User: An aspartate juts from a helix beside a largely hydrophobic strand in my target, an actinomycete DNA-binding response regulator of the NarL/FixJ family.

The target sequence, possibly a single domain, is: MTDVPIRLLLADDHPIVRAGLRAVLETEPGIEVVAEAATAEDAVARADQGDIDVVLMDLQFGKGMNGA

The starting nanobody is: EVQLLESGGGLVQAGDSLRLSCAASGRTSSIRRVGWFRQAPGKEREFVAAINWRGGSTYYADSVKGRFTISRDNAKNTVYLQMNSLKPEDTAIYYCAALKFLIIGGLDRAEYYRYWGQGTQVTVSS

Modelled complex:
């Protein structure tokens, strides 16, 4: 079997932050952003369905993120 | 599906130690992270500690850091919570919970977890 990218779900309640993170992550070989969610509840429900290896949970819930 | 069973709770005195066990069964190969949570009377369930199934990275709530240690025994599909220097404030029902994916970022919250044990009571008297 060929190597399969890590299937990642982005969870963040800020659409602009998610779009920026997706753009950066999609330049990384070995990572595929396959889903997004605006809330933690939606993120875990989607991830529990399967085909998600990692959830990148809101790195700045309640604080906004400036890309650092 | 994954099934979890806690054991090791009991009544102890302040300053004592206690070790909780969380035995996993069923589709244990799907487990990626196990966490311990606790719920004191009248309070919400709060995060205590978590361990990633592979690599063994551990995470602790500030209130227990330095006193509690989470560990795992992969041969037995069991996660342990070693609780030292117990205080009356540690009195709670302790639950183990599991995830089928890794989380990066943020501290664990109870609403992230879908698979839960039934809980084991820990009571610490002064």
């Amino acid at each position: 079997m060929t190597d399969v990218p890590i299937r990642l779900l982005l969870a963040d309640d800020h659409p602009i932050v998610r779009a920026g993170l997706r753009a950066v992550l999609e330049t990384e070989p070995g990572i595929e952003v396959v889903a997004e969610a605006a809330t933690a509840e939606d993120a875990v429900a989607r991830a529990d369905q399967g085909d998600i290896d990692v959830v990148l949970m809101d790195l700045q819930f309640g604080k906004g993120m400036n890309g650092a | 599906e994954v099934q979890l069973l806690e054991s090791g709770g009991g009544l102890v005195q302040a300053g004592d130690s206690l070790r909780l066990s969380c035995a996993a069964s069923g589709r244990t190969s799907s487990i990626r992270r196990v966490g311990w949570f606790r719920q004191a009377p009248g309070k919400e369930r709060e995060f205590v500690a978590a361990i990633n199934w592979r690599g063994g990275s551990t995470y602790y709530a500030d209130s227990v850091k330095g006193r509690f240690t989470i560990s795992r025994d992969n041969a037995k599909n069991t996660v342990y919570l070693q609780m030292n220097s117990l205080k009356p404030e540690d009195t709670a029902i302790y639950y183990c919970a599991a995830l089928k994916f890794l989380i990066i970022g943020g501290l664990d919250r109870a609403e992230y977890y879908r698979y839960w044990g039934q809980g084991t009571q820990v009571t610490v008297s002064s």

How does the binder meet this site?

Model: Through CDR3. With each chain numbered sequentially, binder residues 101 to 104 lie along the target's Asp53 to Met57, while binder Arg114 and Tyr115 reach that aspartate, Asp48. Every structure and verdict here comes from computation, with no experiment behind it.

User: What does Glu111→Asp in CDR3 do?

Model: The predicted effect is positive, and this mutant becomes the parent sequence. Glu111 only grazes target Val44, and the shorter aspartate has no lasting contact. Binder Lys100 gains a hydrogen bond to the backbone of target Asp48, so the benefit may be indirect.

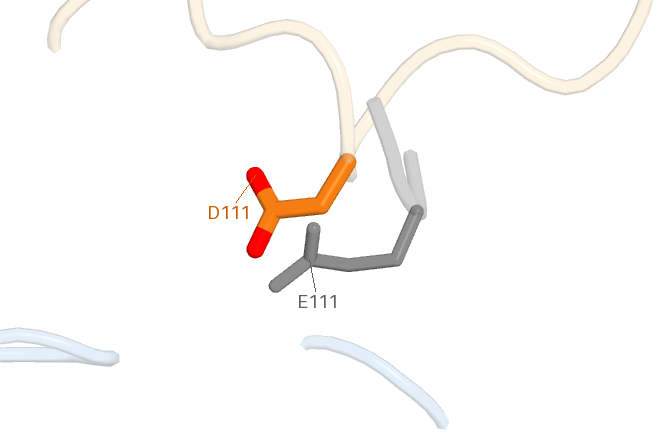
Glu111→Asp, with the old side chain gray and the new one orange; target residues, blue in the close-ups, are too distant to appear. In every panel, a dashed line is a polar contact in that particular model; the discussion ignores those that don't recur across predictions.

User: And Phe101→Ile/Gly105→Ile?

Model: It underperforms badly in silico. In the parent sequence, Phe101 rests against target Val44, Ala47, Asp48 and Val55, and Gly105 makes a backbone hydrogen bond with target Leu59. The mutant has no reliable placement. Lost aromatic surface or crowding at the glycine could each be responsible.

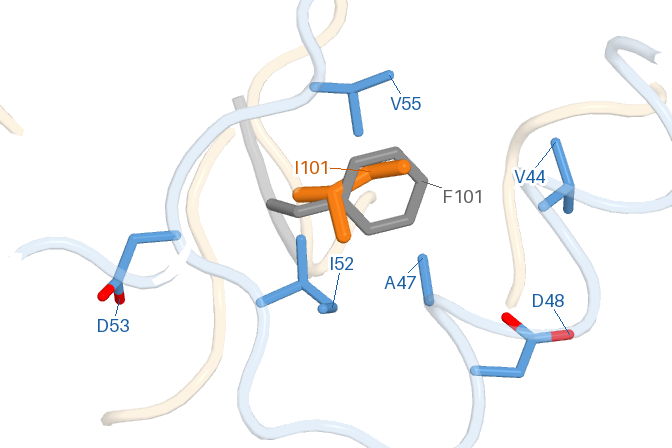
Phe101→Ile near target Val44, Ala47, Asp48 and Val55.

User: What about Phe101→Tyr/Tyr112→Leu?

Model: The predicted effect is strongly negative, with no trustworthy complex. Tyrosine brings a hydroxyl to Phe101's mostly nonpolar niche, while leucine removes the CDR3 ring covering target Ala40, Val44 and Met57. The pair doesn't reveal which matters more.

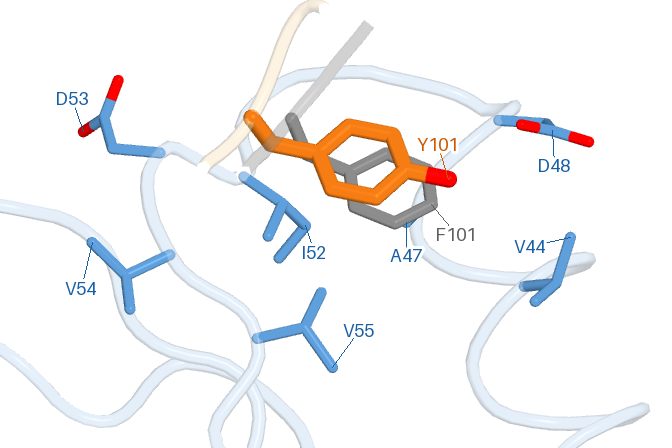
Phe101→Tyr near target Val44, Ala47, Asp48 and Val55.

User: How does Arg114→Lys fare?

Model: This mutant underperforms in silico. Arg114 forms a salt bridge with target Asp48, whereas lysine merely brushes it, and binder Tyr115 loses its hydrogen bond and packing there too. The charge is kept, but in this sequence its grip on the aspartate seems to loosen.

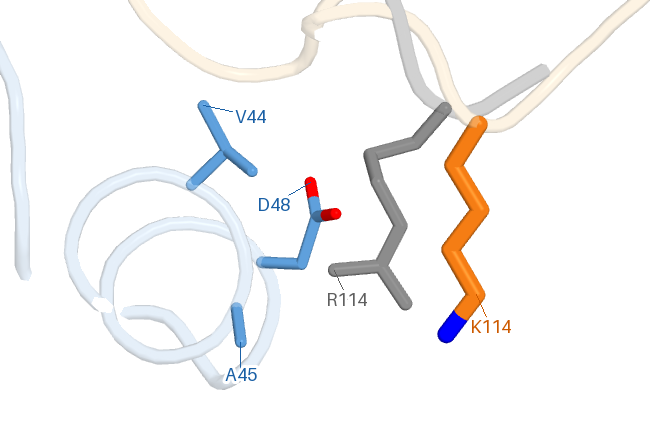
Arg114→Lys near target Val44 and Asp48.

User: And Gly105→Glu?

Model: The predicted effect is negative. Glutamate leans on target Leu59 in place of glycine's backbone hydrogen bond, and binder Ile104 loses its backbone bond to target Met57. New contacts, from binder Asp111 to target Met65 and binder Arg114 to target Val44, apparently don't make up for the disturbed strand pairing.

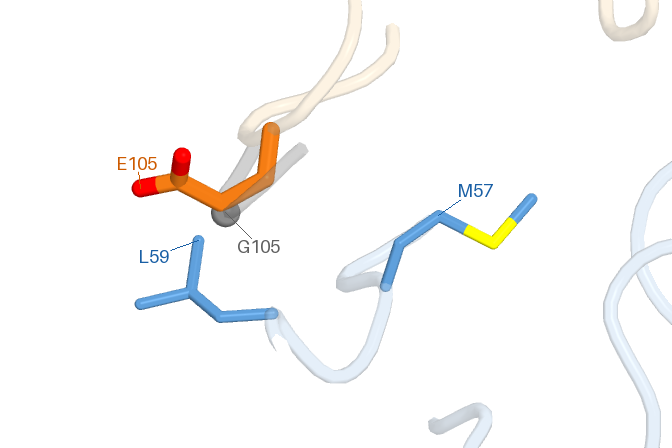
Gly105→Glu beside target Met57 and Leu59.

User: What happens with Lys100→Asp?

Model: It underperforms by a wide margin in silico, leaving no dependable pose. Lys100, in CDR3, lies against target Asp48 and hydrogen-bonds to its backbone. Aspartate is shorter and puts a negative charge near another, so repulsion is a plausible cause.

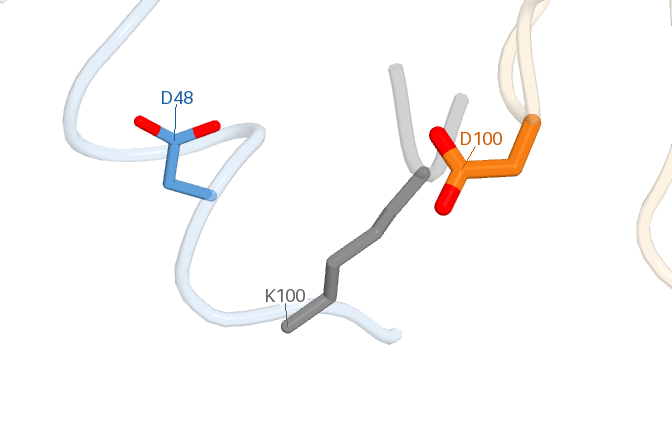
Lys100→Asp beside target Asp48.

User: And Arg54→His/Arg114→Lys?

Model: The predicted effect is neutral, and the parent sequence stays. Binder position 54, in CDR2, has no persistent target contact with either residue. Lys114 here keeps both the packing and the salt bridge with target Asp48, suggesting that lysine can serve when that pairing survives.

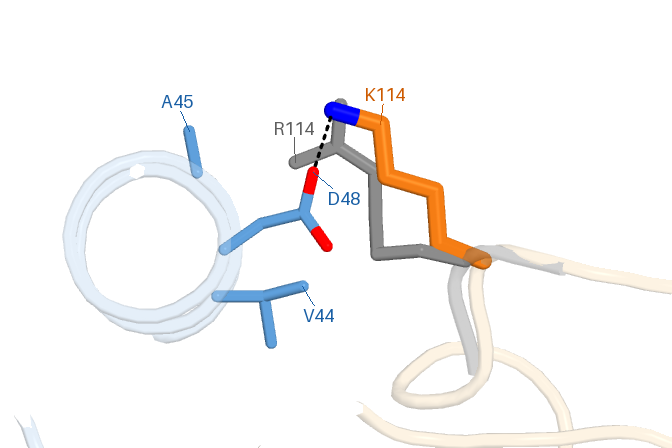
Arg114→Lys near target Val44 and Asp48.

User: What of Leu102→Val/Arg109→Tyr/Tyr112→Val?

Model: In silico it underperforms severely, and its pose is unresolved. Beforehand, Leu102 pairs through its backbone with target Asp53 and Val55, Arg109 skims the target's Phe61 to Lys63 loop, and Tyr112 covers target Ala40, Val44 and Met57. A small valine could leave that last patch exposed, though the substitutions can't be judged separately.

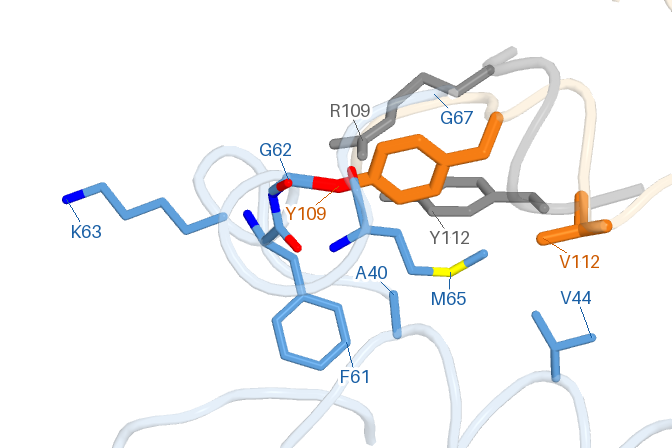
Arg109→Tyr/Tyr112→Val near target Ala40, Val44, Phe61, Gly62 and Lys63.

User: And Tyr115→Phe?

Model: The predicted effect is negative. Tyr115 hydrogen-bonds to target Asp48 and packs against it, while phenylalanine holds no steady contact. Only the hydroxyl differs, so it probably tethers the ring to the aspartate.

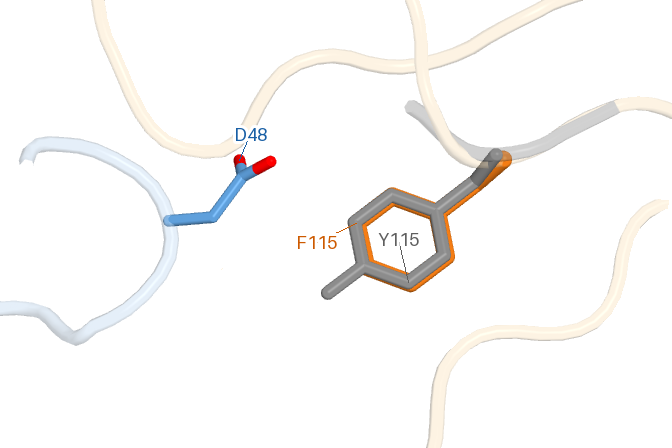
Tyr115→Phe beside target Asp48.

User: How about Ile104→Val/Gly106→Ser/Arg114→Lys?

Model: This mutant underperforms heavily in silico and has no credible docking. Parent Ile104 sits on target Val54 and Leu56, with backbone bonds to Val55 and Met57. Gly106 lightly touches target Met57 and Leu59, and Arg114 pairs with target Asp48. Valine trims hydrophobic surface and serine restricts the backbone, but neither can be singled out.

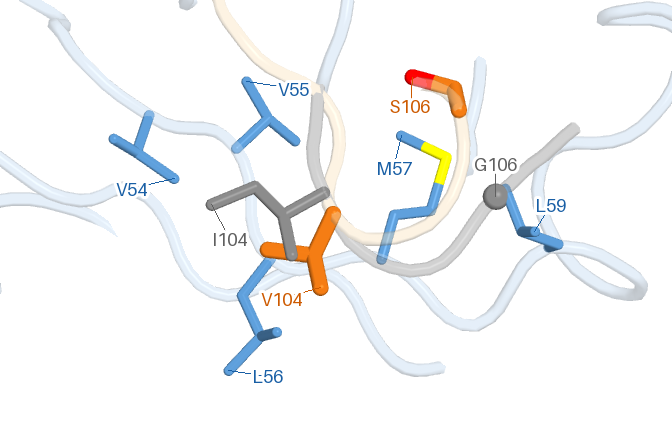
Ile104→Val/Gly106→Ser along target Val54 to Met57 and Leu59.

User: And Arg109→Met?

Model: Its predicted effect is negative. Arginine's faint contact with the target's Phe61 to Lys63 loop gives way to an equally faint one with Ala68. Binder Leu102 gains packing on target Val54, and binder Gly106 a backbone bond to target Met57, but binder Lys100 and Tyr115 lose their hydrogen bonds to target Asp48. Arg109 may help position CDR3 as a whole.

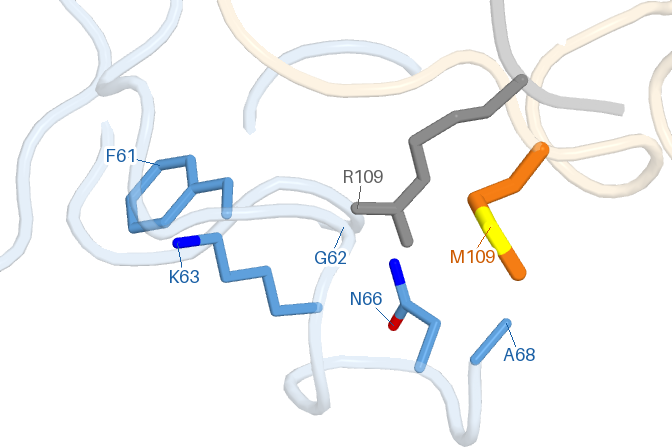
Arg109→Met near target Phe61, Gly62, Lys63 and Ala68.

User: What does Arg33→Leu/Asn52→Asp do?

Model: It outperforms in silico and becomes the parent sequence. Neither binder position, 33 in CDR1 or 52 in CDR2, touches the target consistently before or after, so the contacts don't explain the gain.

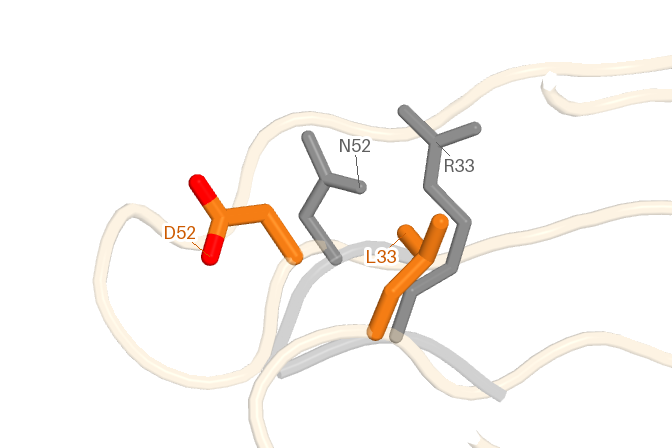
Arg33→Leu/Asn52→Asp, with no target residue near enough to draw.

User: And Phe101→Leu?

Model: The predicted effect is sharply negative, and no convincing pose remains. This isolates the residue lying on target Val44, Ala47, Asp48 and Val55. Leucine is hydrophobic too, so the niche between helix and strand seems to need the size and flat shape of the phenyl ring.

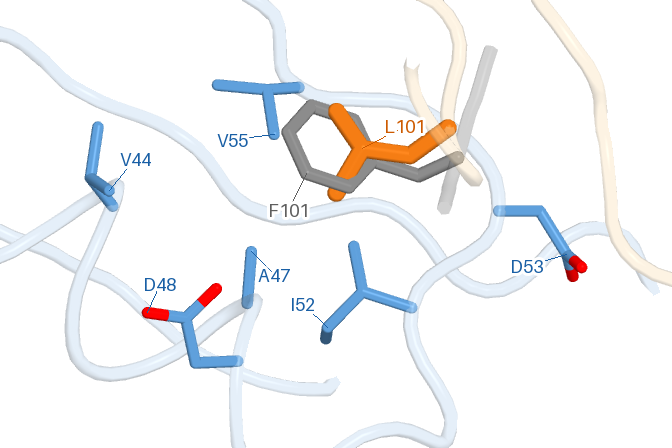
Phe101→Leu near target Val44, Ala47, Asp48 and Val55.

User: What about Gly105→Arg/Tyr112→Leu?

Model: It underperforms greatly in silico. Glycine's light touch on target Met57 and Leu59 becomes arginine packing on Leu56. Leu112 keeps target Val44 and Met57 but loses Ala40. Binder Leu102 picks up target Val54, while binder Lys100 loses its hydrogen bond to the Asp48 backbone. Added bulk at 105 and reduced coverage at 112 may both contribute.

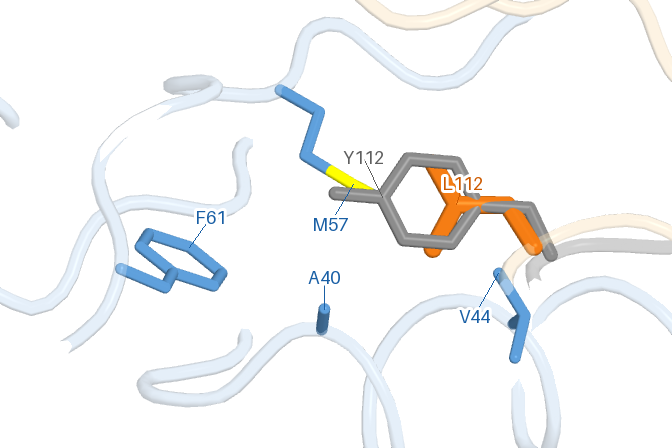
Tyr112→Leu near target Ala40, Val44 and Met57.

User: And Phe101→Leu/Ile103→Met/Arg109→Ile?

Model: The predicted effect is very negative, with the binder's placement uncertain. The substitutions alter the ring in the helix-side niche, Ile103's packing on target Met57 and Arg109's slight contact with target Phe61 and Gly62. Phe101→Leu is as damaging alone, so this says little about the others.

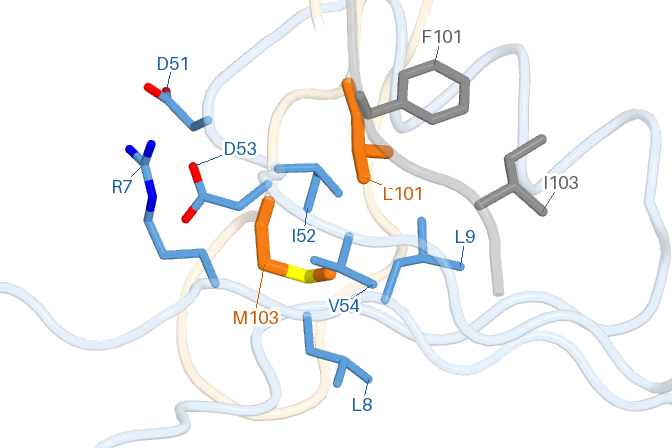
Phe101→Leu/Ile103→Met, overlaid on the parent sequence's pose, with target Arg7 to Leu9 and Asp51 to Val54.

User: How does Trp53→Arg/Leu102→Phe/Arg114→Lys fare?

Model: This mutant outperforms in silico and takes over as the parent sequence. Phe102 keeps the backbone bonds to target Asp53 and Val55 and adds packing on Val54. Lys114 gives up target Val44 but retains the Asp48 salt bridge. Binder position 53, in CDR2, stays clear of the target, while Arg32 in CDR1 gains a hydrogen bond to the target's Asp53 backbone. The new ring may help, but the credit belongs to the set.

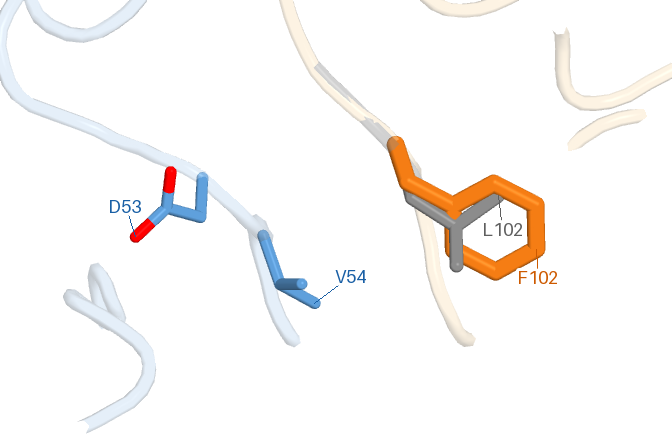
Leu102→Phe beside target Asp53 and Val54.

User: And Phe101→Ile/Ile104→Leu/Tyr112→Leu?

Model: A large negative effect is predicted, without a reliable complex. Phe101 loses its ring, Ile104 changes branching over target Val54 and Leu56, and Tyr112 loses the ring lying on target Ala40 and Met57. All the replacements are hydrophobic, which again suggests that shape matters.

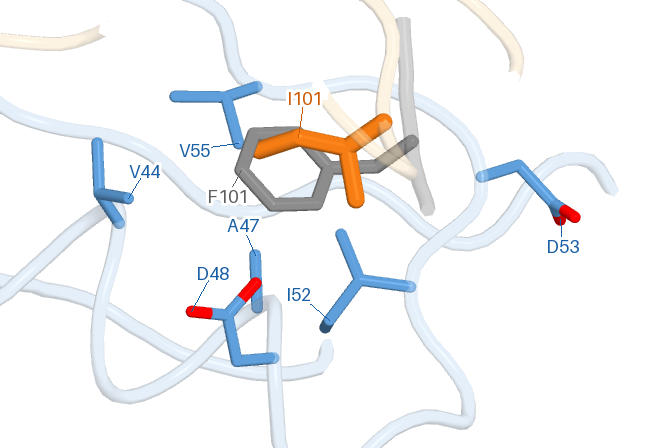
Phe101→Ile near target Val44, Ala47, Asp48 and Val55.

User: What happens with Ile103→Trp?

Model: It underperforms drastically in silico, and no pose can be trusted. Ile103 nestles against target Met57 in the middle of the paired strand. The much larger indole probably can't fit without displacing that strand.

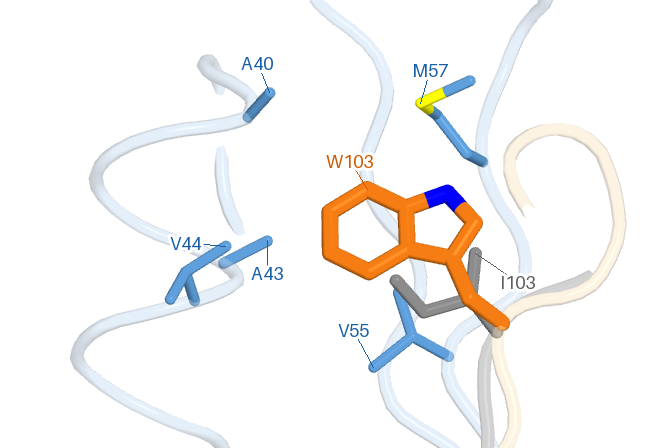
Ile103→Trp near target Ala40, Val44, Val55 and Met57.

User: And Gly105→Arg/Arg109→Lys?

Model: The predicted effect is negative. Where glycine only skims target Met57 and Leu59, Arg105 packs on Leu56 and forms a salt bridge with Asp58. Lys109 loses arginine's hydrogen bond to the target's Phe61 backbone and just grazes Asn66, to which binder Tyr112 now hydrogen-bonds. Binder Ile103 loses its packing on target Met57, and Ile104 its backbone bond there. These losses seem to outweigh the new salt bridge.

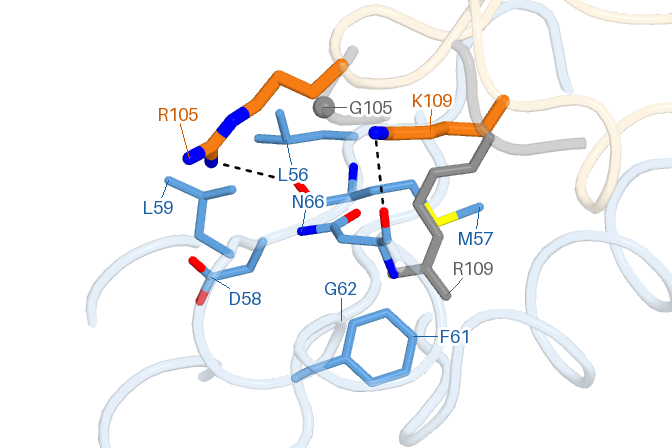
Gly105→Arg/Arg109→Lys near target Leu56, Met57, Asp58, Phe61 and Asn66.

User: Which design comes out best overall?

Model: The one carrying Arg33→Leu/Asn52→Asp/Trp53→Arg/Leu102→Phe/Glu111→Asp/Arg114→Lys. It far outperforms the starting nanobody in silico, with a confidently modelled interface.

Its sequence is: EVQLLESGGGLVQAGDSLRLSCAASGRTSSIRLVGWFRQAPGKEREFVAAIDRRGGSTYYADSVKGRFTISRDNAKNTVYLQMNSLKPEDTAIYYCAALKFFIIGGLDRADYYKYWGQGTQVTVSS

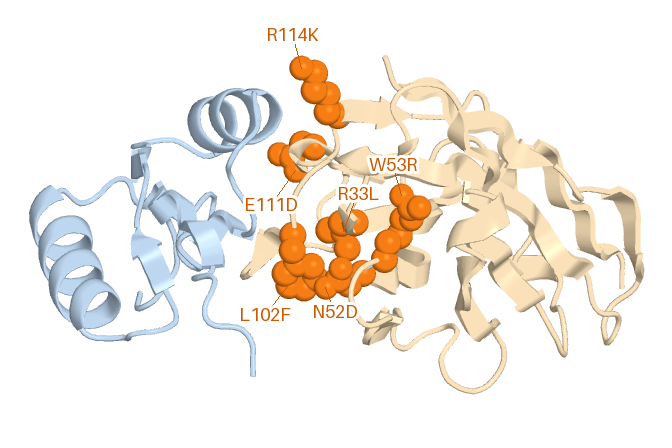
The whole final complex, with the target pale blue, the binder pale orange and side chains that differ from the start as orange spheres.

User: So what does this target want from a binder?

Model: The predictions favor a CDR3 that pairs like a strand, with the backbones of binder residues 102 and 104 bonded to target Asp53, Val55 and Met57. Along it, they favor phenylalanine at 101 between helix and strand, a compact isoleucine at 103 on target Met57, and glycine at 105. Phe102 and Ile104 supply hydrophobic cover for target Val54 and Leu56, and Tyr112 for Ala40 and Met57, although none of these is tested alone.

Around target Asp48, they favor positive charges and hydrogen-bond donors: binder Lys100, a salt-bridging arginine or lysine at 114, and the hydroxyl of Tyr115. Binder Arg32 and Arg109 secure the edges through the target's backbone at Asp53 and Phe61.

The predictions argue against an aliphatic residue at 101, tryptophan at 103, bulk at 105, an acid at 100, methionine at 109, and new contacts that come at the expense of the strand pairing or the hold on Asp48.